The target was the FAD assembly factor SdhE from Mannheimia succiniciproducens: MAEYDKLRLEWDCRRGMLELDKIIMPFYLEQFDNLTETQKATFVRLLACTDLQLFSWLFKRARASDTELQQMVDLILEKQGVVINN

The starting design was a helical minibinder of 71 residues: HGVSEKEVERFMYRWFALMDYYEKYAPHVSEIEANITFSEIKRLLNKAIETDDAELLKEAEKILDEFAKLL

Modelled complex:
Amino acid sequence: MAEYDKLRLEWDCRRGMLELDKIIMPFYLEQFDNLTETQKATFVRLLACTDLQLFSWLFKRARASDTELQQMVDLILEKQGVVINN
Amino acid sequence: HGVSEKEVERFMYRWFALMDYYEKYAPHVSEIEANITFSEIKRLLNKAIETDDAELLKEAEKILDEFAKLL
């Protein structure tokens, strides 16, 4: 796991693109502590992606080519329900 | 003297608070304008940290303060 403190993780979760913040930040608050160490590392990798990549994946405009990143996207969508219908 | 960890922490809490306020109370500022503004502030702070450049932190603070006046 990267040595993130809670403040820096929250900073990285809040993208400034409000559509993403409404999905990513609640997932972080509700689920991150329950993730496996591998899943935590994958989530941190996902946060390093661009807002356009995250938008395209979370709003089902495209799939990530990295299998682990796509698995994390799928988990985020599952836990945040069907609020995202694009 | 560059950019201290305490300055960064204070700025991040201000940014979070302003974003939360916008989302809850201030929809008269368009979402497109808010997204551009919050994203630019984030870019400046991240760059200030990476380069230890206090002038970039001051610019981010200026933009944050100006946006707060619109809300």

The site comprised a target loop, R14 to M17, and the helical stretches on either side, one bearing L7, R8, E10 and W11, the other L18, E19, D21 and K22. The binder met it with helices 1 and 2. All structures and effects on binding described here were computed predictions, presumably reasonable but never measured.

Trial 1 combined W15Y, L45V and E66D. Binder W15 had rested against target W11, R14 and G16, and L45 against W11, while E66 on helix 3 had no lasting contact. Predicted binding moved upward, and all three mutations were kept. Y15 and V45 touched only target W11, while binder E31 gained a salt bridge to target K22 and binder S39 a hydrogen bond to the target G16 backbone. Smaller side chains may have let helix 2 settle better, though no single mutation could be credited.

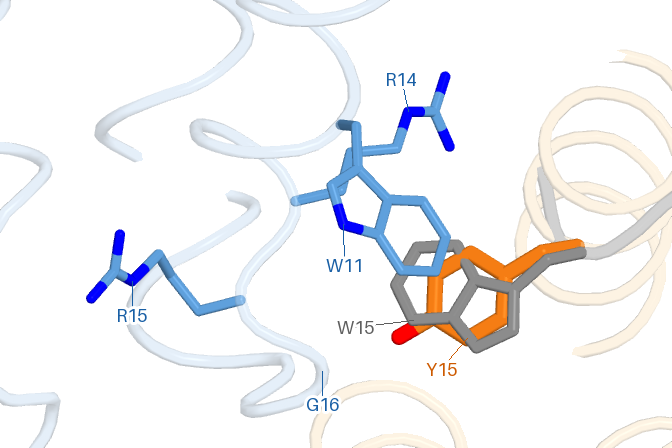
W15Y beside target W11, R14, R15 and G16, with the old side chain gray, the new one orange and target residues blue. Each close-up shows one of several predicted models, with close polar atoms joined by dashes; the text goes by what most predictions agree on, which may be fewer bonds.

Trial 2 made Y13R, F16G and M19T in helix 1. Y13 had touched target L7, F16 had covered target L7, E10, W11 and R14, and M19 had met target R14 and L18. The predicted affinity roughly equalled that of the best design so far, which was retained. R13 still reached target L7, G16 of the binder only grazed target R14, and T19 hydrogen-bonded to that arginine. A loss and a gain may have cancelled.

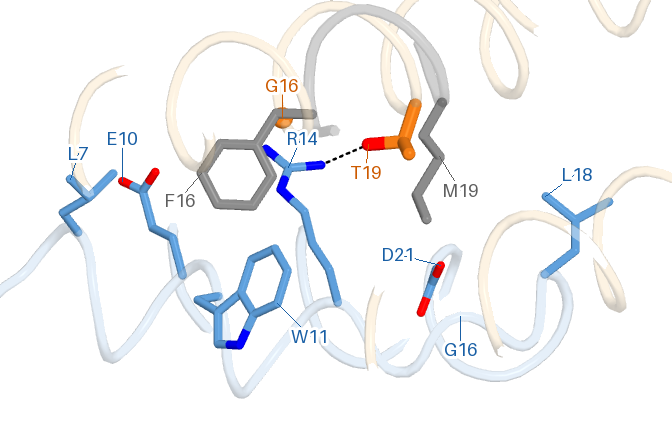
F16G and M19T near target L7, E10, W11, R14 and L18.

Trial 3 paired D20E with K42W. D20 had formed a salt bridge with target R14, while K42 had hydrogen-bonded to the target backbone at W11 and R14 and leaned on W11 and R15. The variant was expected to bind about as well as the best design so far and was set aside. The bridge to R14 was lost, but W42 preserved most of the lysine's contacts, and new bonds from binder Y15 to the target backbone perhaps compensated.

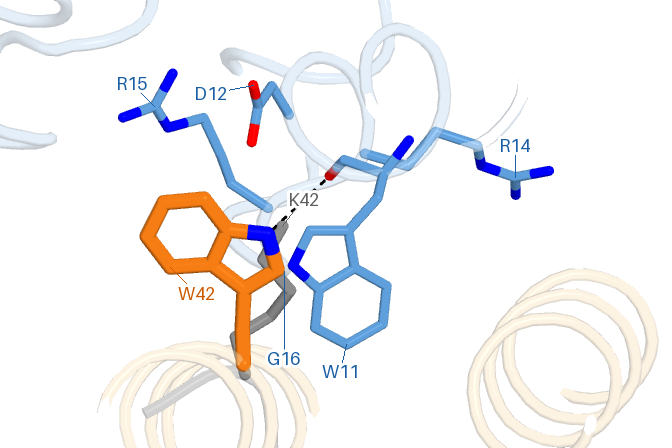
K42W beside target W11, D12, R14, R15 and G16.

Trial 4 introduced M19V, H28G and N46D. M19 had touched target R14 and L18, the loop residue H28 had no steady partner, and N46 had hydrogen-bonded to target W11. The modelled complex seemed about as tightly bound, and nothing was carried forward. D46 kept the hydrogen bond and added a salt bridge to target R8, possibly offsetting the packing lost with the shorter V19.

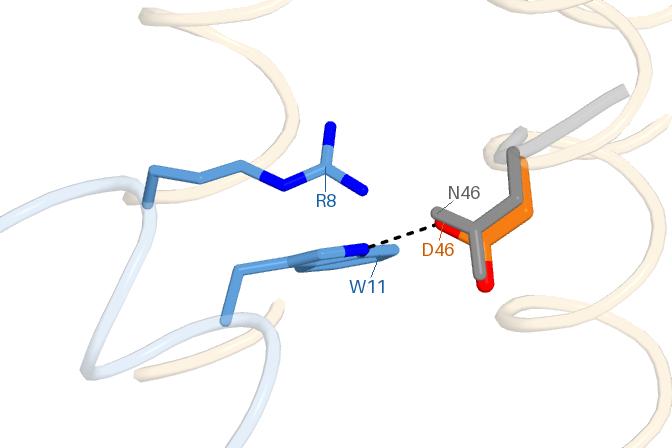
N46D with target R8 and W11.

Trial 5 tested Y15N and N35V. Y15 had lain against target W11, while N35 had touched target M17 and L18 and hydrogen-bonded to E19 and the L18 backbone. The pair pushed predicted binding essentially nowhere and was dropped. N15 still met target W11, and V35 only target M17. A new salt bridge from binder E23 to target R14 may have balanced the missing hydrogen bonds.

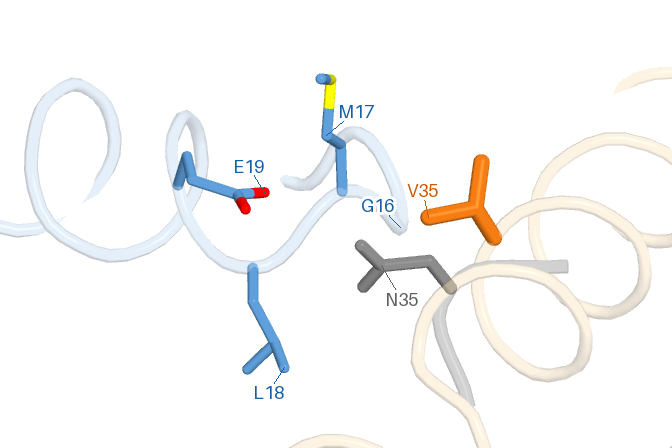
N35V beside target G16, M17, L18 and E19.

Trial 6 changed the binder by M12Y and F16Y. M12 had contacted target L7, R8 and W11, next to the patch covered by binder F16. A severe predicted impairment followed, and the pair was rejected. The binder could not be placed reliably, so no contacts explained the result. Two enlarged neighbours may have crowded the surface around target W11.

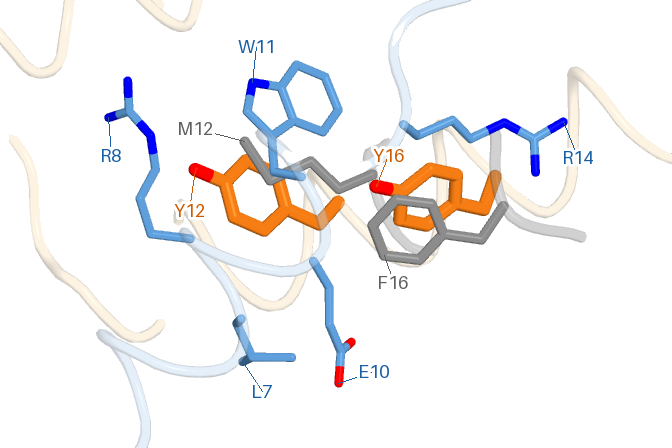
F16Y and M12Y with target L7, R8, E10, W11 and R14.

Trial 7 made only N46I, replacing a hydrogen-bond partner of target W11 on helix 2. Predicted binding went sharply downward, and N46 stayed. The variant had no trustworthy bound position. Since aspartate had been tolerated in trial 4, the likely difficulty was that an isoleucine side chain cannot accept a hydrogen bond.

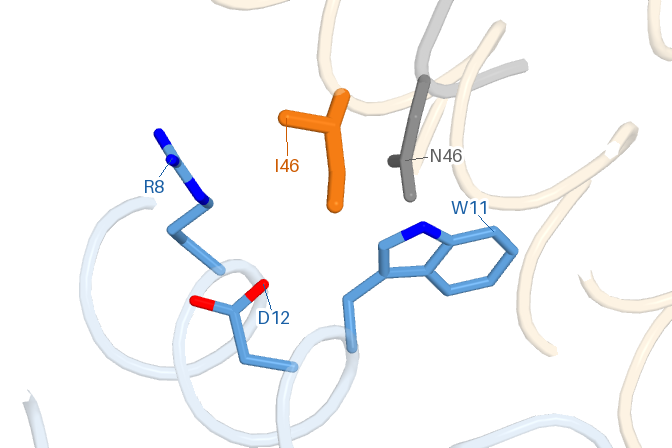
N46I near target R8, W11 and D12.

Trial 8 made F16N, removing the ring that had spanned target L7, E10, W11 and R14. The computed affinity trailed far behind that of the best design so far, so F16 remained. N16 reached only target R14, to which it hydrogen-bonded. One polar contact apparently could not replace broad aromatic packing, which suggested that the other mutations in trial 2 had masked a cost of glycine.

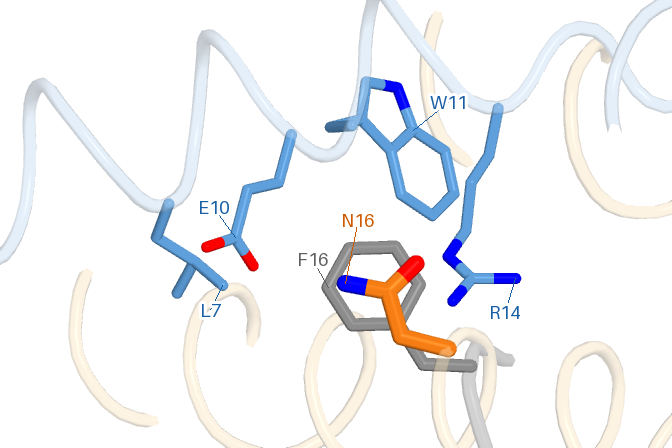
F16N against target L7, E10, W11 and R14.

Trial 9 combined M12Y, S39L and K42W. M12 had touched target L7, R8 and W11, while S39 had bonded to the target backbone at G16, and K42 at W11 and R14. The variant was predicted to bind far less avidly and was discarded. Its placement was too uncertain to interpret. A bulky leucine facing the target loop was a plausible cause, but S39L was not tested alone.

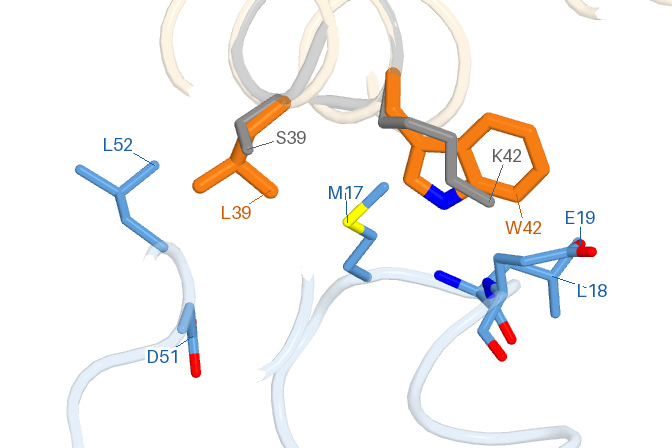
K42W and S39L, with the earlier binder superimposed on the variant's pose, near target M17, L18, E19, D51 and L52.

Trial 10 joined M12Y to E31F. M12 had the contacts just described, and E31 had touched target L18 and bridged to K22 while lying near the like-charged target E19. The complex seemed about as tightly bound in the prediction, and neither mutation was adopted. Y12 kept the methionine's partners, and F31 lay on target L18 and E19. Tyrosine could evidently fit here, shifting suspicion toward F16Y in trial 6 and S39L in trial 9.

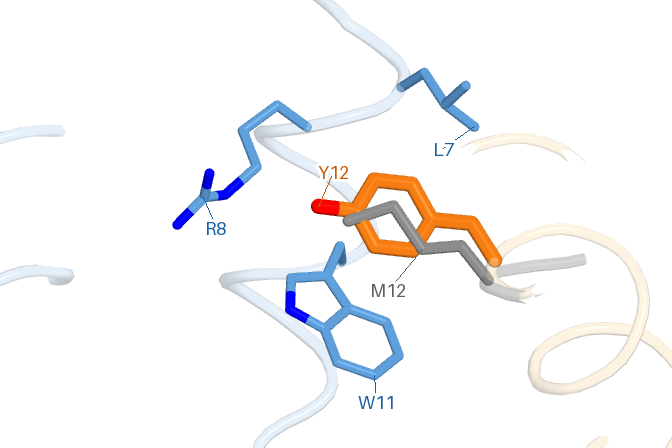
M12Y with target L7, R8 and W11.

Trial 11 applied M12L and F16R to the two residues that together covered target L7, R8, E10, W11 and R14. They pushed predicted binding downward and were not kept. L12 retained its neighbours, but R16 traded the ring's packing for a salt bridge to target E10. The binder shifted, picking up target Y4 and losing its bridges to target R14 and K22. Loss of the ring seemed the likelier cause.

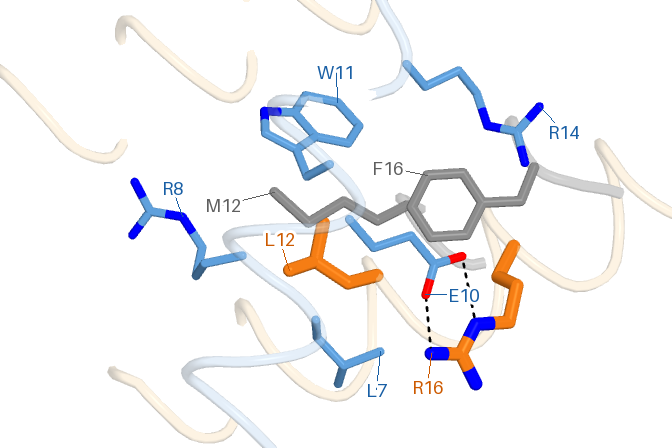
M12L and F16R beside target L7, R8, E10, W11 and R14.

Trial 12 changed the binder by M19T alone, where methionine had rested on target R14 and L18. A large predicted enhancement followed, making this the best design so far. T19 hydrogen-bonded to target R14, while binder Y15 gained contact with R14 and binder F38 with target L18. The similarly sized valine had brought no gain in trial 4, albeit in combination, so the hydroxyl probably mattered. This benefit could also have hidden the cost of F16G in trial 2.

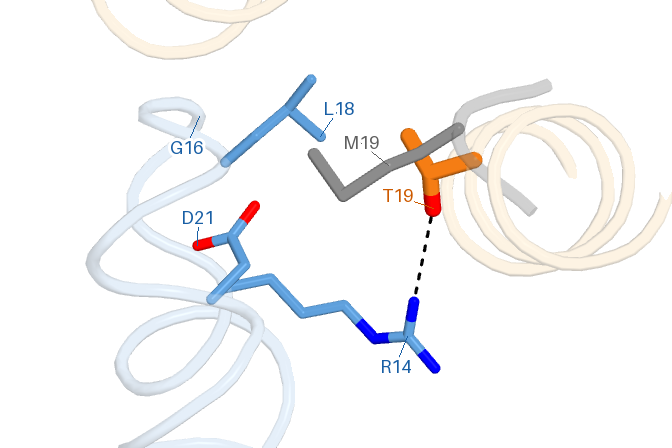
M19T with target R14, G16, L18 and D21.

Trial 13 made I63V on helix 3, at a position without persistent target contact. Predicted binding showed no clear movement, and I63 was retained. V63 likewise stayed off the interface, presumably the reason that removing a methyl group mattered little.

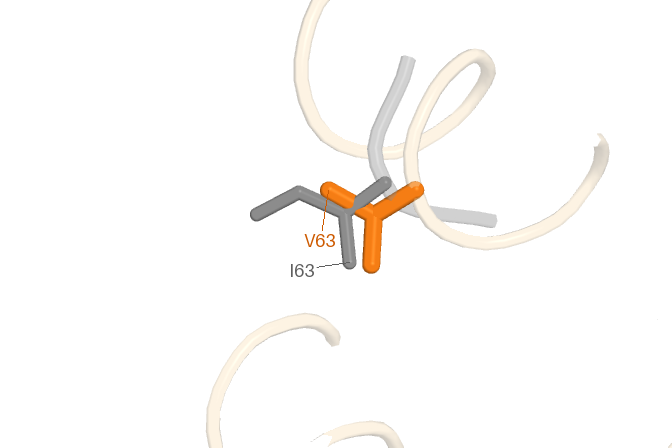
I63V, with no target residue near enough to be drawn.

Trial 14 paired Y21K with E23M. Y21 had no steady target partner, whereas E23 had touched target L18 close to the negative target D21. The predicted affinity exceeded that of the best design so far, and both mutations were carried forward. M23 kept the contact with L18, and K21 made no lasting one. Relief of charge repulsion was a likely reason, although the two mutations were not separated.

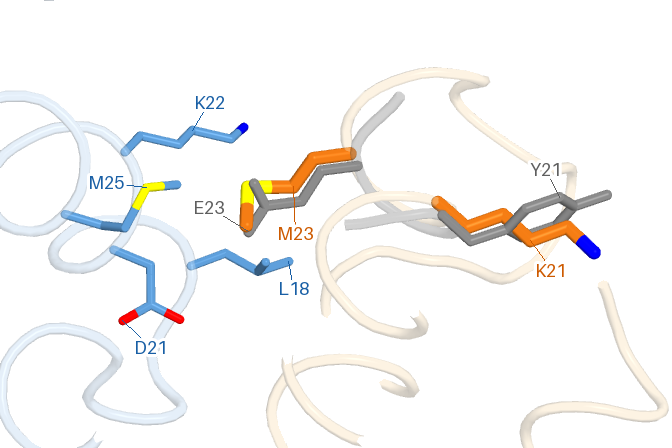
E23M and Y21K with target L18, D21, K22 and M25.

Trial 15 tested D20E and N35S. D20 had bridged to target R14, and N35 had held target L18 and E19. The variant was expected to bind much less avidly and was rejected. E20 kept the bridge, but S35 retained only the bond to the L18 backbone, and binder S39 lost its bond to target G16. Similar losses had been tolerated with N35V in an earlier background, so the contacts did not fully explain the drop.

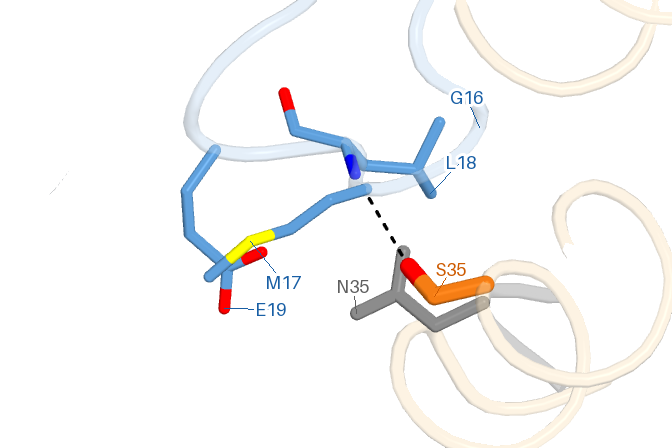
N35S beside target G16, M17, L18 and E19.

Trial 16 made M12F, where methionine had touched target L7, R8 and W11. The modelled complex seemed about as tightly bound, and M12 stayed. F12 met the same residues, suggesting that this position accepted several large, mostly nonpolar side chains.

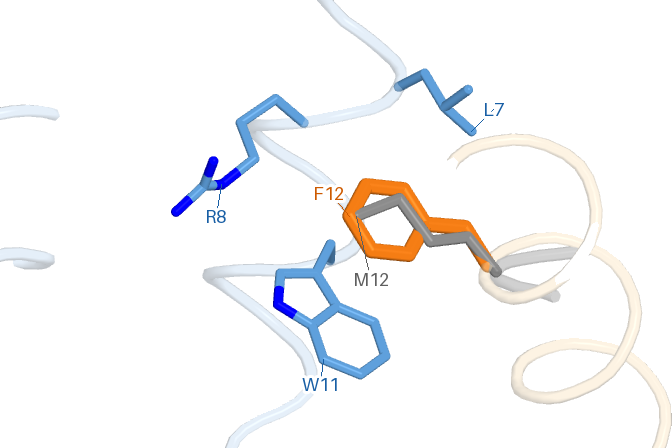
M12F with target L7, R8 and W11.

The best design overall came from trial 14 and carried W15Y, M19T, Y21K, E23M, L45V and E66D. It was predicted to bind far better than the start, with a confidently modelled interface, and had this sequence: HGVSEKEVERFMYRYFALTDKYMKYAPHVSEIEANITFSEIKRLVNKAIETDDAELLKEAEKILDDFAKLL

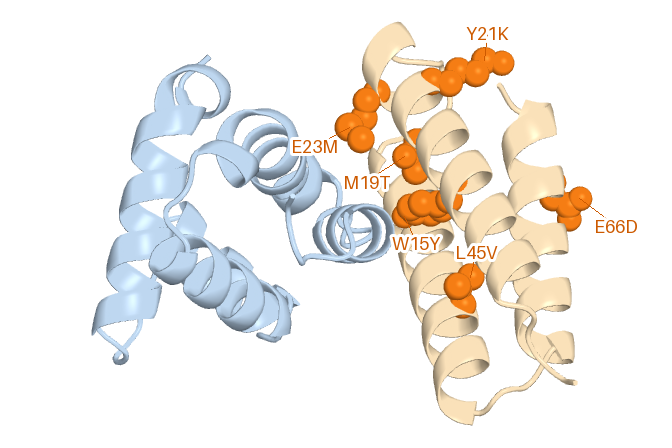
The final complex, with the target pale blue, the binder pale orange and side chains that differ from the start as orange spheres.

The predictions favored a binder that covered target L7, W11 and L18 with nonpolar surface and offered hydrogen bonds to the loop between them. The clearest preferences on the binder were phenylalanine at 16, threonine at 19 to engage target R14, and a hydrogen-bond acceptor at 46 for target W11. Binder D20 added a salt bridge to R14, while binder N35, S39 and K42 bonded to the target backbone. Position 12 accommodated methionine or an aromatic ring, and an uncharged side chain at 23 appeared to suit the neighbourhood of target D21. The predictions disfavored asparagine at 16 and isoleucine at 46 and, less certainly because they came in combinations, arginine or tyrosine at 16, leucine at 39 and serine at 35.